# Mutating a minibinder against a bacterial LptE family protein

The target was a bacterial LptE family protein.

Target sequence: MASRIYQRRTWGRGRGPGARARARLGVALVLIVSFSGCGYTVRNSLPSHLKTLAIPVFANNTVEFGLSDDVTRALVDAFLNNRQLKIVQERDANAVLRGAVVAYKNQVFGYTSQERATQYEIVLTVQATFRDMVKNRDLWREDALTVRTTYNVVSVAGQPAQTELDGRKDVIQKLADQIVSRTVQGW

Starting binder: QSAEEFFLTLMYMFYKNAKENGGMGEEDEEEMMKLLAYYYYQAQKEQKKQKKLQAAAAAAHHHHHHHQ

A model of the two together, with the target as the first chain:
Amino acid sequence: MASRIYQRRTWGRGRGPGARARARLGVALVLIVSFSGCGYTVRNSLPSHLKTLAIPVFANNTVEFGLSDDVTRALVDAFLNNRQLKIVQERDANAVLRGAVVAYKNQVFGYTSQERATQYEIVLTVQATFRDMVKNRDLWREDALTVRTTYNVVSVAGQPAQTELDGRKDVIQKLADQIVSRTVQGW
Amino acid sequence: QSAEEFFLTLMYMFYKNAKENGGMGEEDEEEMMKLLAYYYYQAQKEQKKQKKLQAAAAAAHHHHHHHQ
């Protein structure tokens, strides 16, 4: 459109016969809906040549045993549930999601007035790269993608007290969801 | 926490996904088993690295504690 915008005549837009005024309301509504739908579809689609994805096991650069296995499993599950990409081995993949877990911290977040811990916060940081193997370029890269969650070690509102394992599961799920969203919606 | 647990969880996830997508042919099952084997070996490799890292950290801690 840029170079050949249509040397268009601007007629029709500058004139408004009565019949065009009524058709204008109907056409304007259709155009608004069409424009919104068209823009939405384009922004939420992966490139059409990306059909397969490899997710190699993430490296674990922390002392937390099994953390990268948990992250990798959550990513595989999230992409399977998203259904836009088929999970395959790296040699068969149009795209590769590669990464490493680089930090994990579990820290007190909330106290009672007697300085007894009631909440903890988990901070999880990963390095991740989503690479287009057909065009040999990174579609996105995050050197320090950080997600956080809190969990209560005391009962609240009829919910039982939680443990660090509950918080770890939750923060890993948040990470996986964010990576899927970044991959299929926000690039 | 083991490579076996990781493998079984992935097998369940792939099987569930295939069932939801109308089942699995013989070629699809072979592809899945190759992918699961790939993940199993990758998980074992990473777990061996992790155990070495933890052992080195423990040895360093024991050295400092012993010399106090």
């Amino acid at each position: 459109m840029a170079s050949r915008i249509y040397q268009r005549r601007t007629w029709g837009r500058g004139r408004g016969p009565g019949a065009r005024a009524r058709a204008r309301l109907g056409v304007a509504l259709v155009l608004i809906v069409s424009f919104s739908g068209c823009g939405y579809t384009v922004r939420n689609s992966l490139p059409s040549h990306l059909k397969t994805l490899a997710i190699p096991v993430f490296a674990n650069n922390t002392v937390e045993f099994g953390l990268s296995d948990d992250v990798t499993r959550a990513l595989v599950d999230a992409f399977l549930n998203n259904r836009q990409l088929k999970i395959v081995q790296e040699r068969d993949a149009n795209a590769v999601l590669r990464g490493a877990v680089v930090a994990y911290k579990n820290q007190v977040f909330g106290y009672t007035s007697q300085e007894r811990a009631t909440q903890y916060e988990i901070v999880l940081t990963v390095q991740a790269t989503f690479r287009d193997m057909v065009k040999n370029r990174d579609l996105w890269r995050e050197d320090a993608l950080t997600v956080r969650t809190t969990y209560n070690v005391v009962s609240v509102a009829g919910q039982p007290a939680q443990t660090e394992l509950d918080g770890r599961k939750d923060v890993i799920q948040k990470l996986a969801d964010q990576i899927v969203s970044r991959t299929v919606q926000g690039w | 926490q083991s490579a076996e647990e990781f493998f079984l969880t992935l097998m369940y996830m792939f099987y569930k996904n295939a069932k939801e997508n109308g089942g699995m042919g013989e070629e699809d099952e072979e592809e899945m088993m190759k992918l699961l084997a790939y993940y199993y070996y990758q998980a074992q490799k990473e777990q061996k690295k992790q155990k070495k890292l933890q052992a080195a950290a423990a040895a360093a801690h024991h050295h400092h504690h012993h010399h106090q």

Every structure and outcome here was computed, and none was measured at the bench.

## Variant 1

With Phe14 to Leu and Glu20 to Met, the predicted bond with the target was far weaker than in the starting design, which remained the current lead. Phe14 had nestled against target Val76, Leu80 and Ile87, whereas the smaller leucine reached only Leu80. Uncharged methionine gave up the salt bridge to target Arg83.

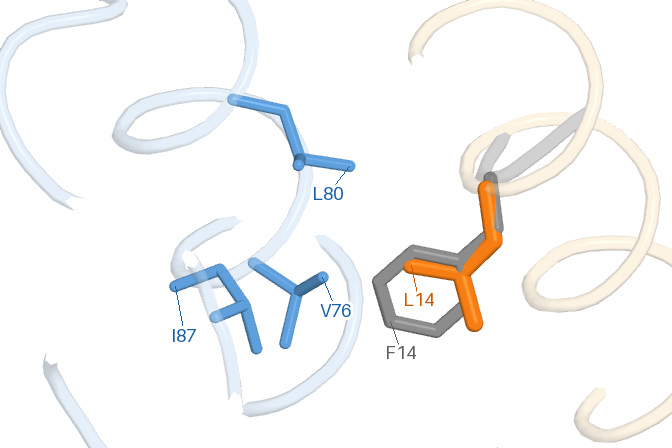
Phe14 to Leu beside Val76, Leu80 and Ile87, with the old side chain gray, the new one orange and target residues blue. These views use one predicted model apiece and draw its polar contacts as dashes; the description keeps to bonds found in a majority of the models.

## Variant 2

After Leu10 to Thr and Tyr39 to Pro, modelled binding was much weaker, with no reliable placement. Leu10 had rested on target Arg73 and Val76, and Tyr39 had hydrogen-bonded to the backbone of target Ile55. Threonine offers less nonpolar surface, and proline may have distorted the second helix.

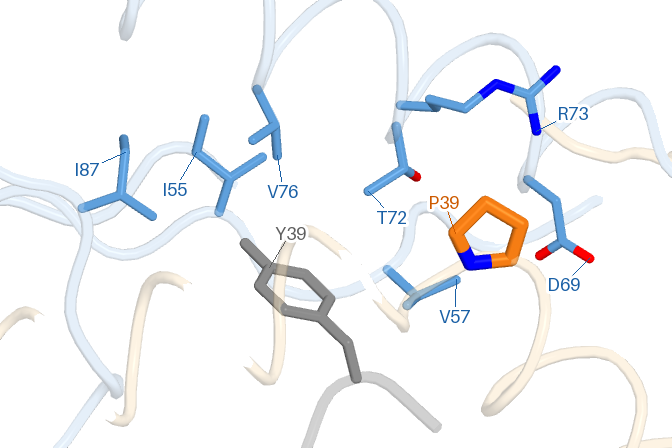
Tyr39 to Pro, overlaid on the earlier pose near target Ile55 and Val57.

## Variant 3

The variant carrying Tyr38 to Thr, Glu46 to Phe and Gln50 to Leu was predicted to associate far less readily, and its position was uncertain. Tyr38 had touched target Gln89, while Glu46 and Gln50 had hydrogen-bonded to target Asn60, which their nonpolar replacements could not do.

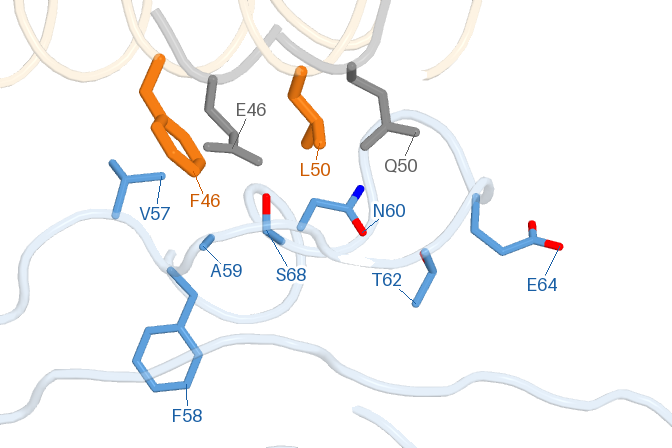
Gln50 to Leu and Glu46 to Phe, overlaid on the earlier pose near target Ala59 and Asn60.

## Variant 4

With Glu31 to Tyr and Tyr39 to Arg, the computed interaction suffered badly, and no dependable pose emerged. Tyrosine could not replace Glu31's salt bridge to target Lys86, and arginine probably suited the nonpolar target residues Ile55 and Val57 poorly.

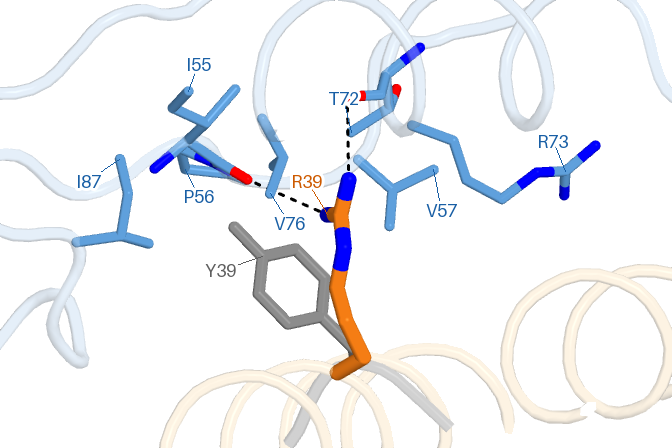
Tyr39 to Arg near target Ile55, Val57 and Val76.

## Variant 5

In the Phe6 to Met, Met13 to Trp and Phe14 to Met variant, the predicted bond was weaker than in the current lead. Met6 lost target Val57 and Asp69 but reached Val76, Trp13 traded target Arg73, Val76 and Asp77 for Leu80, and Met14 made no lasting contact. New polar contacts elsewhere apparently did not make up for the lost aromatic packing.

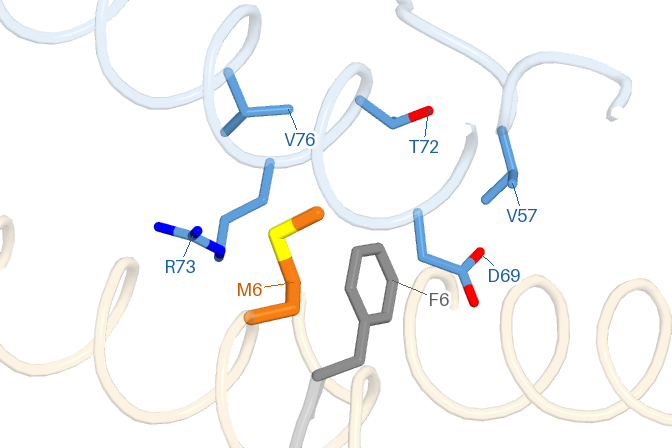
Phe6 to Met among target Val57, Asp69, Thr72, Arg73 and Val76.

## Variant 6

After Met13 to Ile and Asn17 to His, predicted binding was much stronger, and this became the current lead. Ile13 kept target Arg73 and Asp77 but released Val76. His17 retained target Leu80, reached Asn81 and hydrogen-bonded to Asp77. Binder Thr9 also gained a hydrogen bond to target Arg73, and binder Lys16 a salt bridge to Asp77. This polar network plausibly explained the gain, though neither mutation was tried alone.

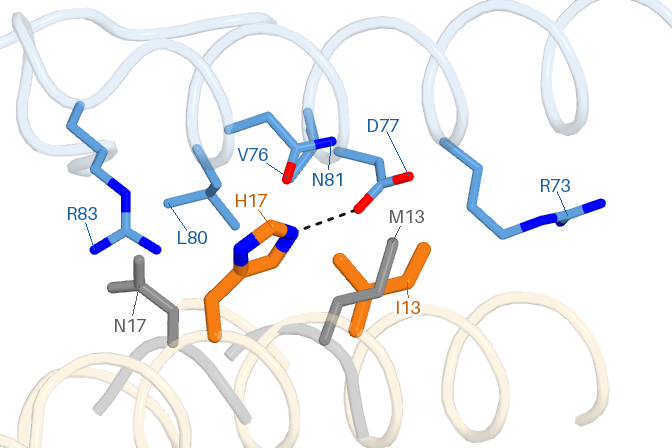
Met13 to Ile and Asn17 to His beside target Arg73, Asp77, Leu80 and Asn81.

## Variant 7

The Asp28 to Asn and Glu46 to Asp variant was expected to associate less readily than the current lead. Position 28 made no persistent contact either way. The shorter Asp46 lost target Val57, Ala59 and the Asn60 backbone hydrogen bond, and sat near the like charge of target Asp69. Binder Gln42 also lost its hydrogen bond to the target's Val57 backbone.

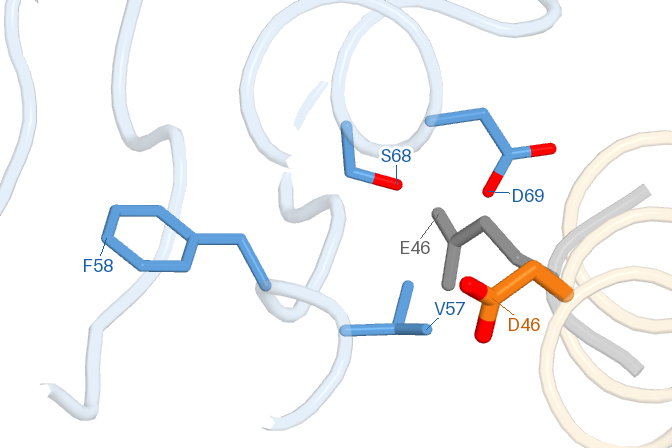
Glu46 to Asp near target Val57 and Asp69, with the old binder overlaid on the new pose.

## Variant 8

With Thr9 to Asp, Tyr39 to Phe and Gln50 to His, the modelled interaction suffered greatly. The original residues had hydrogen-bonded to the target at Arg73, Ile55 and the Asn60 loop, respectively. The variant could not be placed with confidence, so the cause stayed unclear.

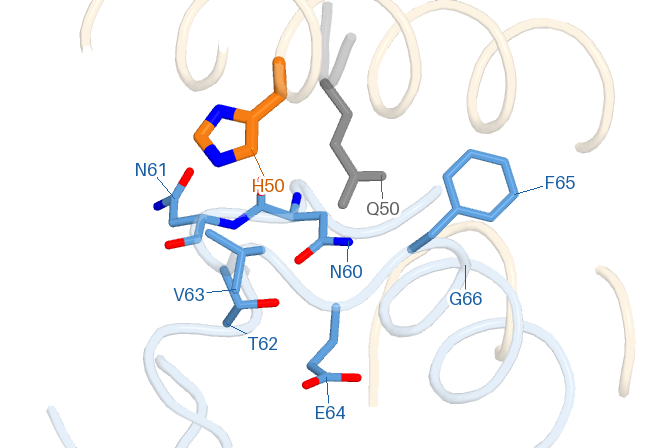
Gln50 to His, overlaid on the earlier pose near target Asn60, Thr62 and Phe65.

## Variant 9

In the Leu35 to Phe and Gln47 to Glu variant, the computed bond was far weaker. Phe35 kept leucine's target partners, Ile87, Val88 and Gln89, and position 47 had no stable contact in either design. The pose shifted, perhaps to accommodate the ring: binder His17 gained a hydrogen bond to target Asn81, while Gln42 lost its own to target Val57.

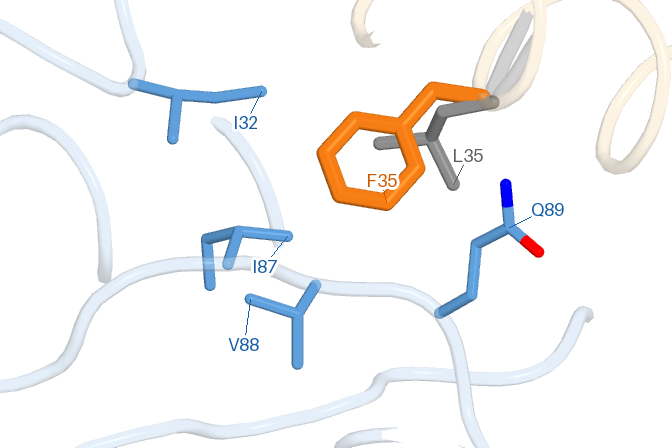
Leu35 to Phe beside target Ile87, Val88 and Gln89, with the old binder overlaid on the new pose.

## Variant 10

After Phe7 to Lys, Gln42 to Thr and Gln50 to His, predicted binding was stronger, making this the current lead. Position 7 stayed off the target, and Thr42 only grazed target Val57, losing the backbone hydrogen bond. His50 kept target Asn60, Thr62 and Phe65 but dropped a hydrogen bond to Glu64. These contacts did not explain the improvement.

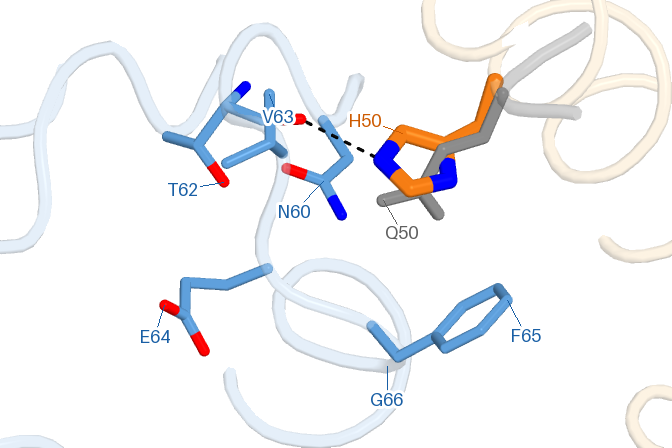
Gln50 to His beside target Asn60, Thr62, Glu64 and Phe65.

## Variant 11

The Thr9 to Asp and Tyr39 to Phe variant was predicted to associate less readily than the current lead. Asp9 exchanged a hydrogen bond for a salt bridge with target Arg73. Lacking the hydroxyl, Phe39 moved from target Ile55 and Val57 to Val76 and Ile87. Binder Gln47 and Gln54 lost hydrogen bonds to target Asp69 and Val63.

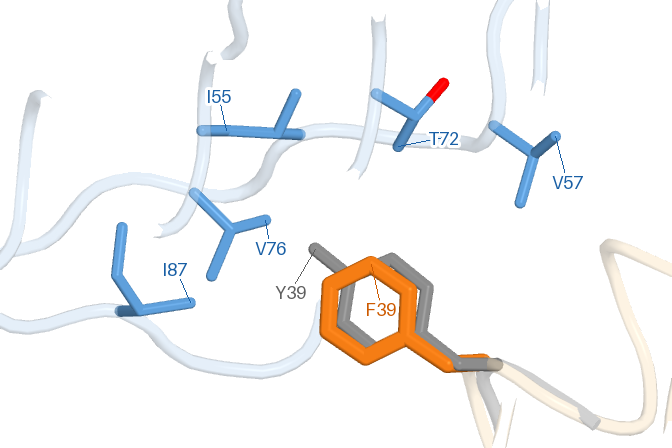
Tyr39 to Phe among target Ile55, Val57, Val76 and Ile87.

## Variant 12

With Asn21 to Gln and Thr42 to Lys, the computed interaction suffered severely, leaving no trustworthy pose. Asn21 had hydrogen-bonded to target Arg83, and Thr42 had brushed target Val57. Either longer side chain might have fitted poorly.

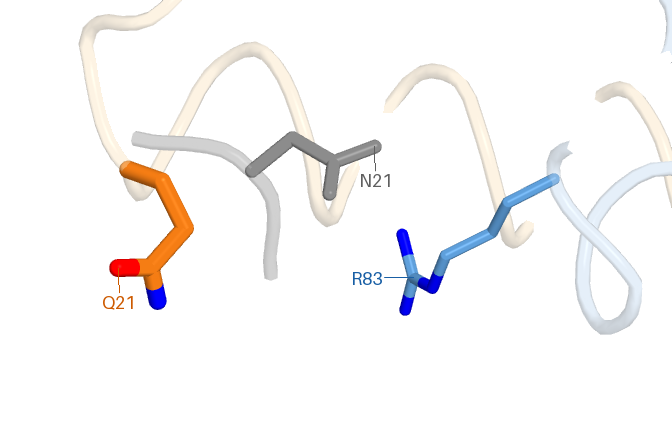
Asn21 to Gln, overlaid on the earlier pose near target Arg83.

## Variant 13

In the Thr9 to Asp and His62 to Phe variant, the predicted bond was about as strong as in the current lead, which was retained. Binder position 62 made no regular target contact. Asp9 again formed a salt bridge with target Arg73, apparently an even trade for threonine's hydrogen bond.

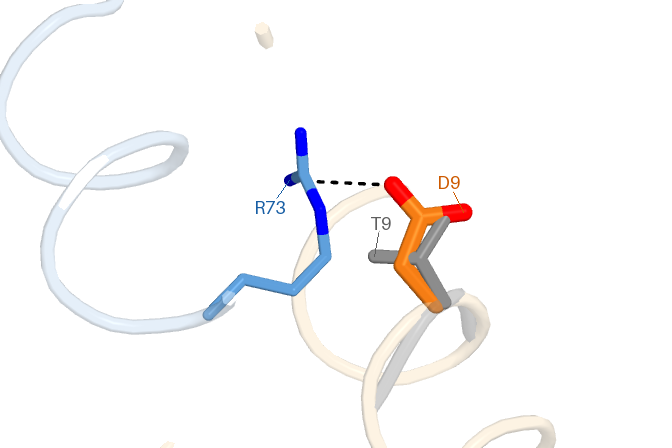
Thr9 to Asp beside target Arg73.

## Variant 14

After Tyr39 to Phe and Gln54 to Val, modelled binding was roughly unchanged, and the current lead stayed. Phe39 lost the target Ile55 hydrogen bond and only skimmed its neighbors. Val54 kept target Phe65 but lost the Val63 backbone hydrogen bond. Both bonds seemed dispensable here, although Phe39 had fared worse alongside Asp9.

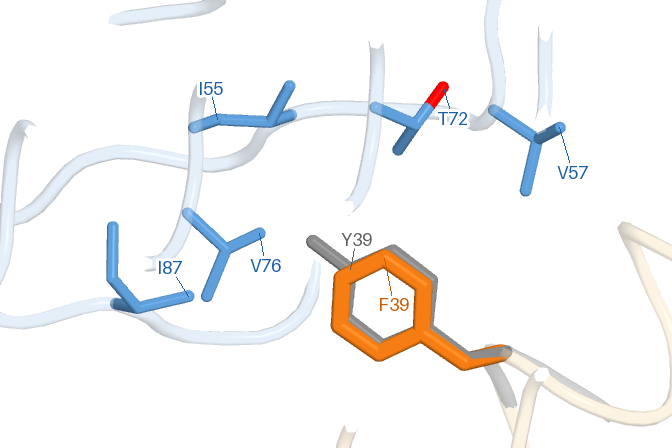
Tyr39 to Phe near target Ile55, Val57, Thr72 and Val76.

## Variant 15

The variant with Ile13 to Lys, Glu31 to Tyr and His50 to Asn was expected to associate far less readily, and its placement was doubtful. Lys13 may have been repelled by target Arg73, Tyr31 again removed the charge paired with target Lys86, and asparagine may have been too short for the target's Asn60 loop.

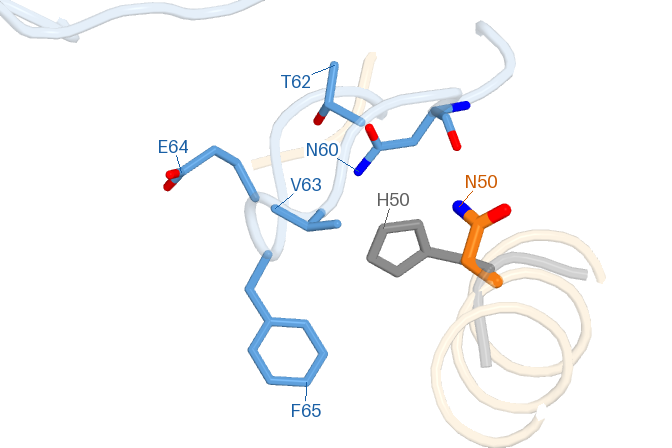
His50 to Asn, overlaid on the earlier pose near target Asn60, Thr62 and Phe65.

## Variant 16

With Thr9 to Asp, Glu46 to Asp and His50 to Met, the predicted interaction suffered. Asp9 paired with target Arg73 as before, but Asp46 and Met50 lost their hydrogen bonds and only grazed target Val57 and Asn60, respectively. Binder Gln47 and Gln54 lost their hydrogen bonds too. Since Asp9 was tolerated in variant 13, the loosened loop contacts were the likelier cause.

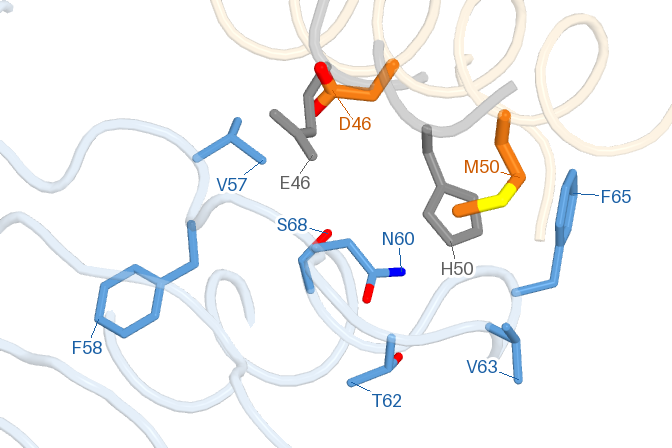
His50 to Met and Glu46 to Asp near target Val57, Asn60 and Phe65.

## The best design

Variant 10 was best overall, with a confidently modelled interface and much stronger predicted binding than the start. It carried Phe7 to Lys, Met13 to Ile, Asn17 to His, Gln42 to Thr and Gln50 to His.

Final binder: QSAEEFKLTLMYIFYKHAKENGGMGEEDEEEMMKLLAYYYYTAQKEQKKHKKLQAAAAAAHHHHHHHQ

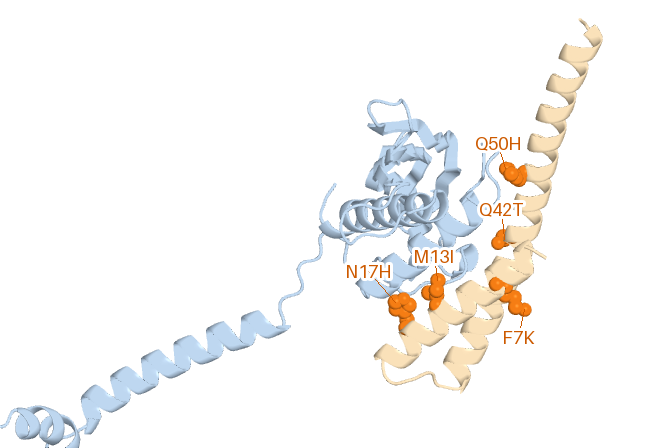
The final complex, with the target pale blue, the binder pale orange and side chains differing from the start as orange spheres.

## What the predictions favored

Mutations always came in groups, so these preferences were inferred. On the binder's first helix, the predictions favored Phe6, Leu10, Ile13 and Phe14 for packing along the target helix from Asp69 to Leu80. They also favored His17 and Lys16 facing target Asp77, Glu20 and Asn21 facing target Arg83, and threonine or aspartate at position 9 facing target Arg73.

On the second helix, they favored an acid at position 31 for target Lys86, leucine at 35 against target Ile87, and an aromatic at 39, most dependably tyrosine. The target's Asn60 loop was best served by side chains with reach and hydrogen-bonding groups: glutamate at 46, and histidine or glutamine at 50.

The predictions disfavored replacing Phe14 with leucine or methionine, removing the acids at 20 and 31, enlarging Leu35, placing proline or arginine at 39, shortening Glu46, and making positions 46 or 50 nonpolar.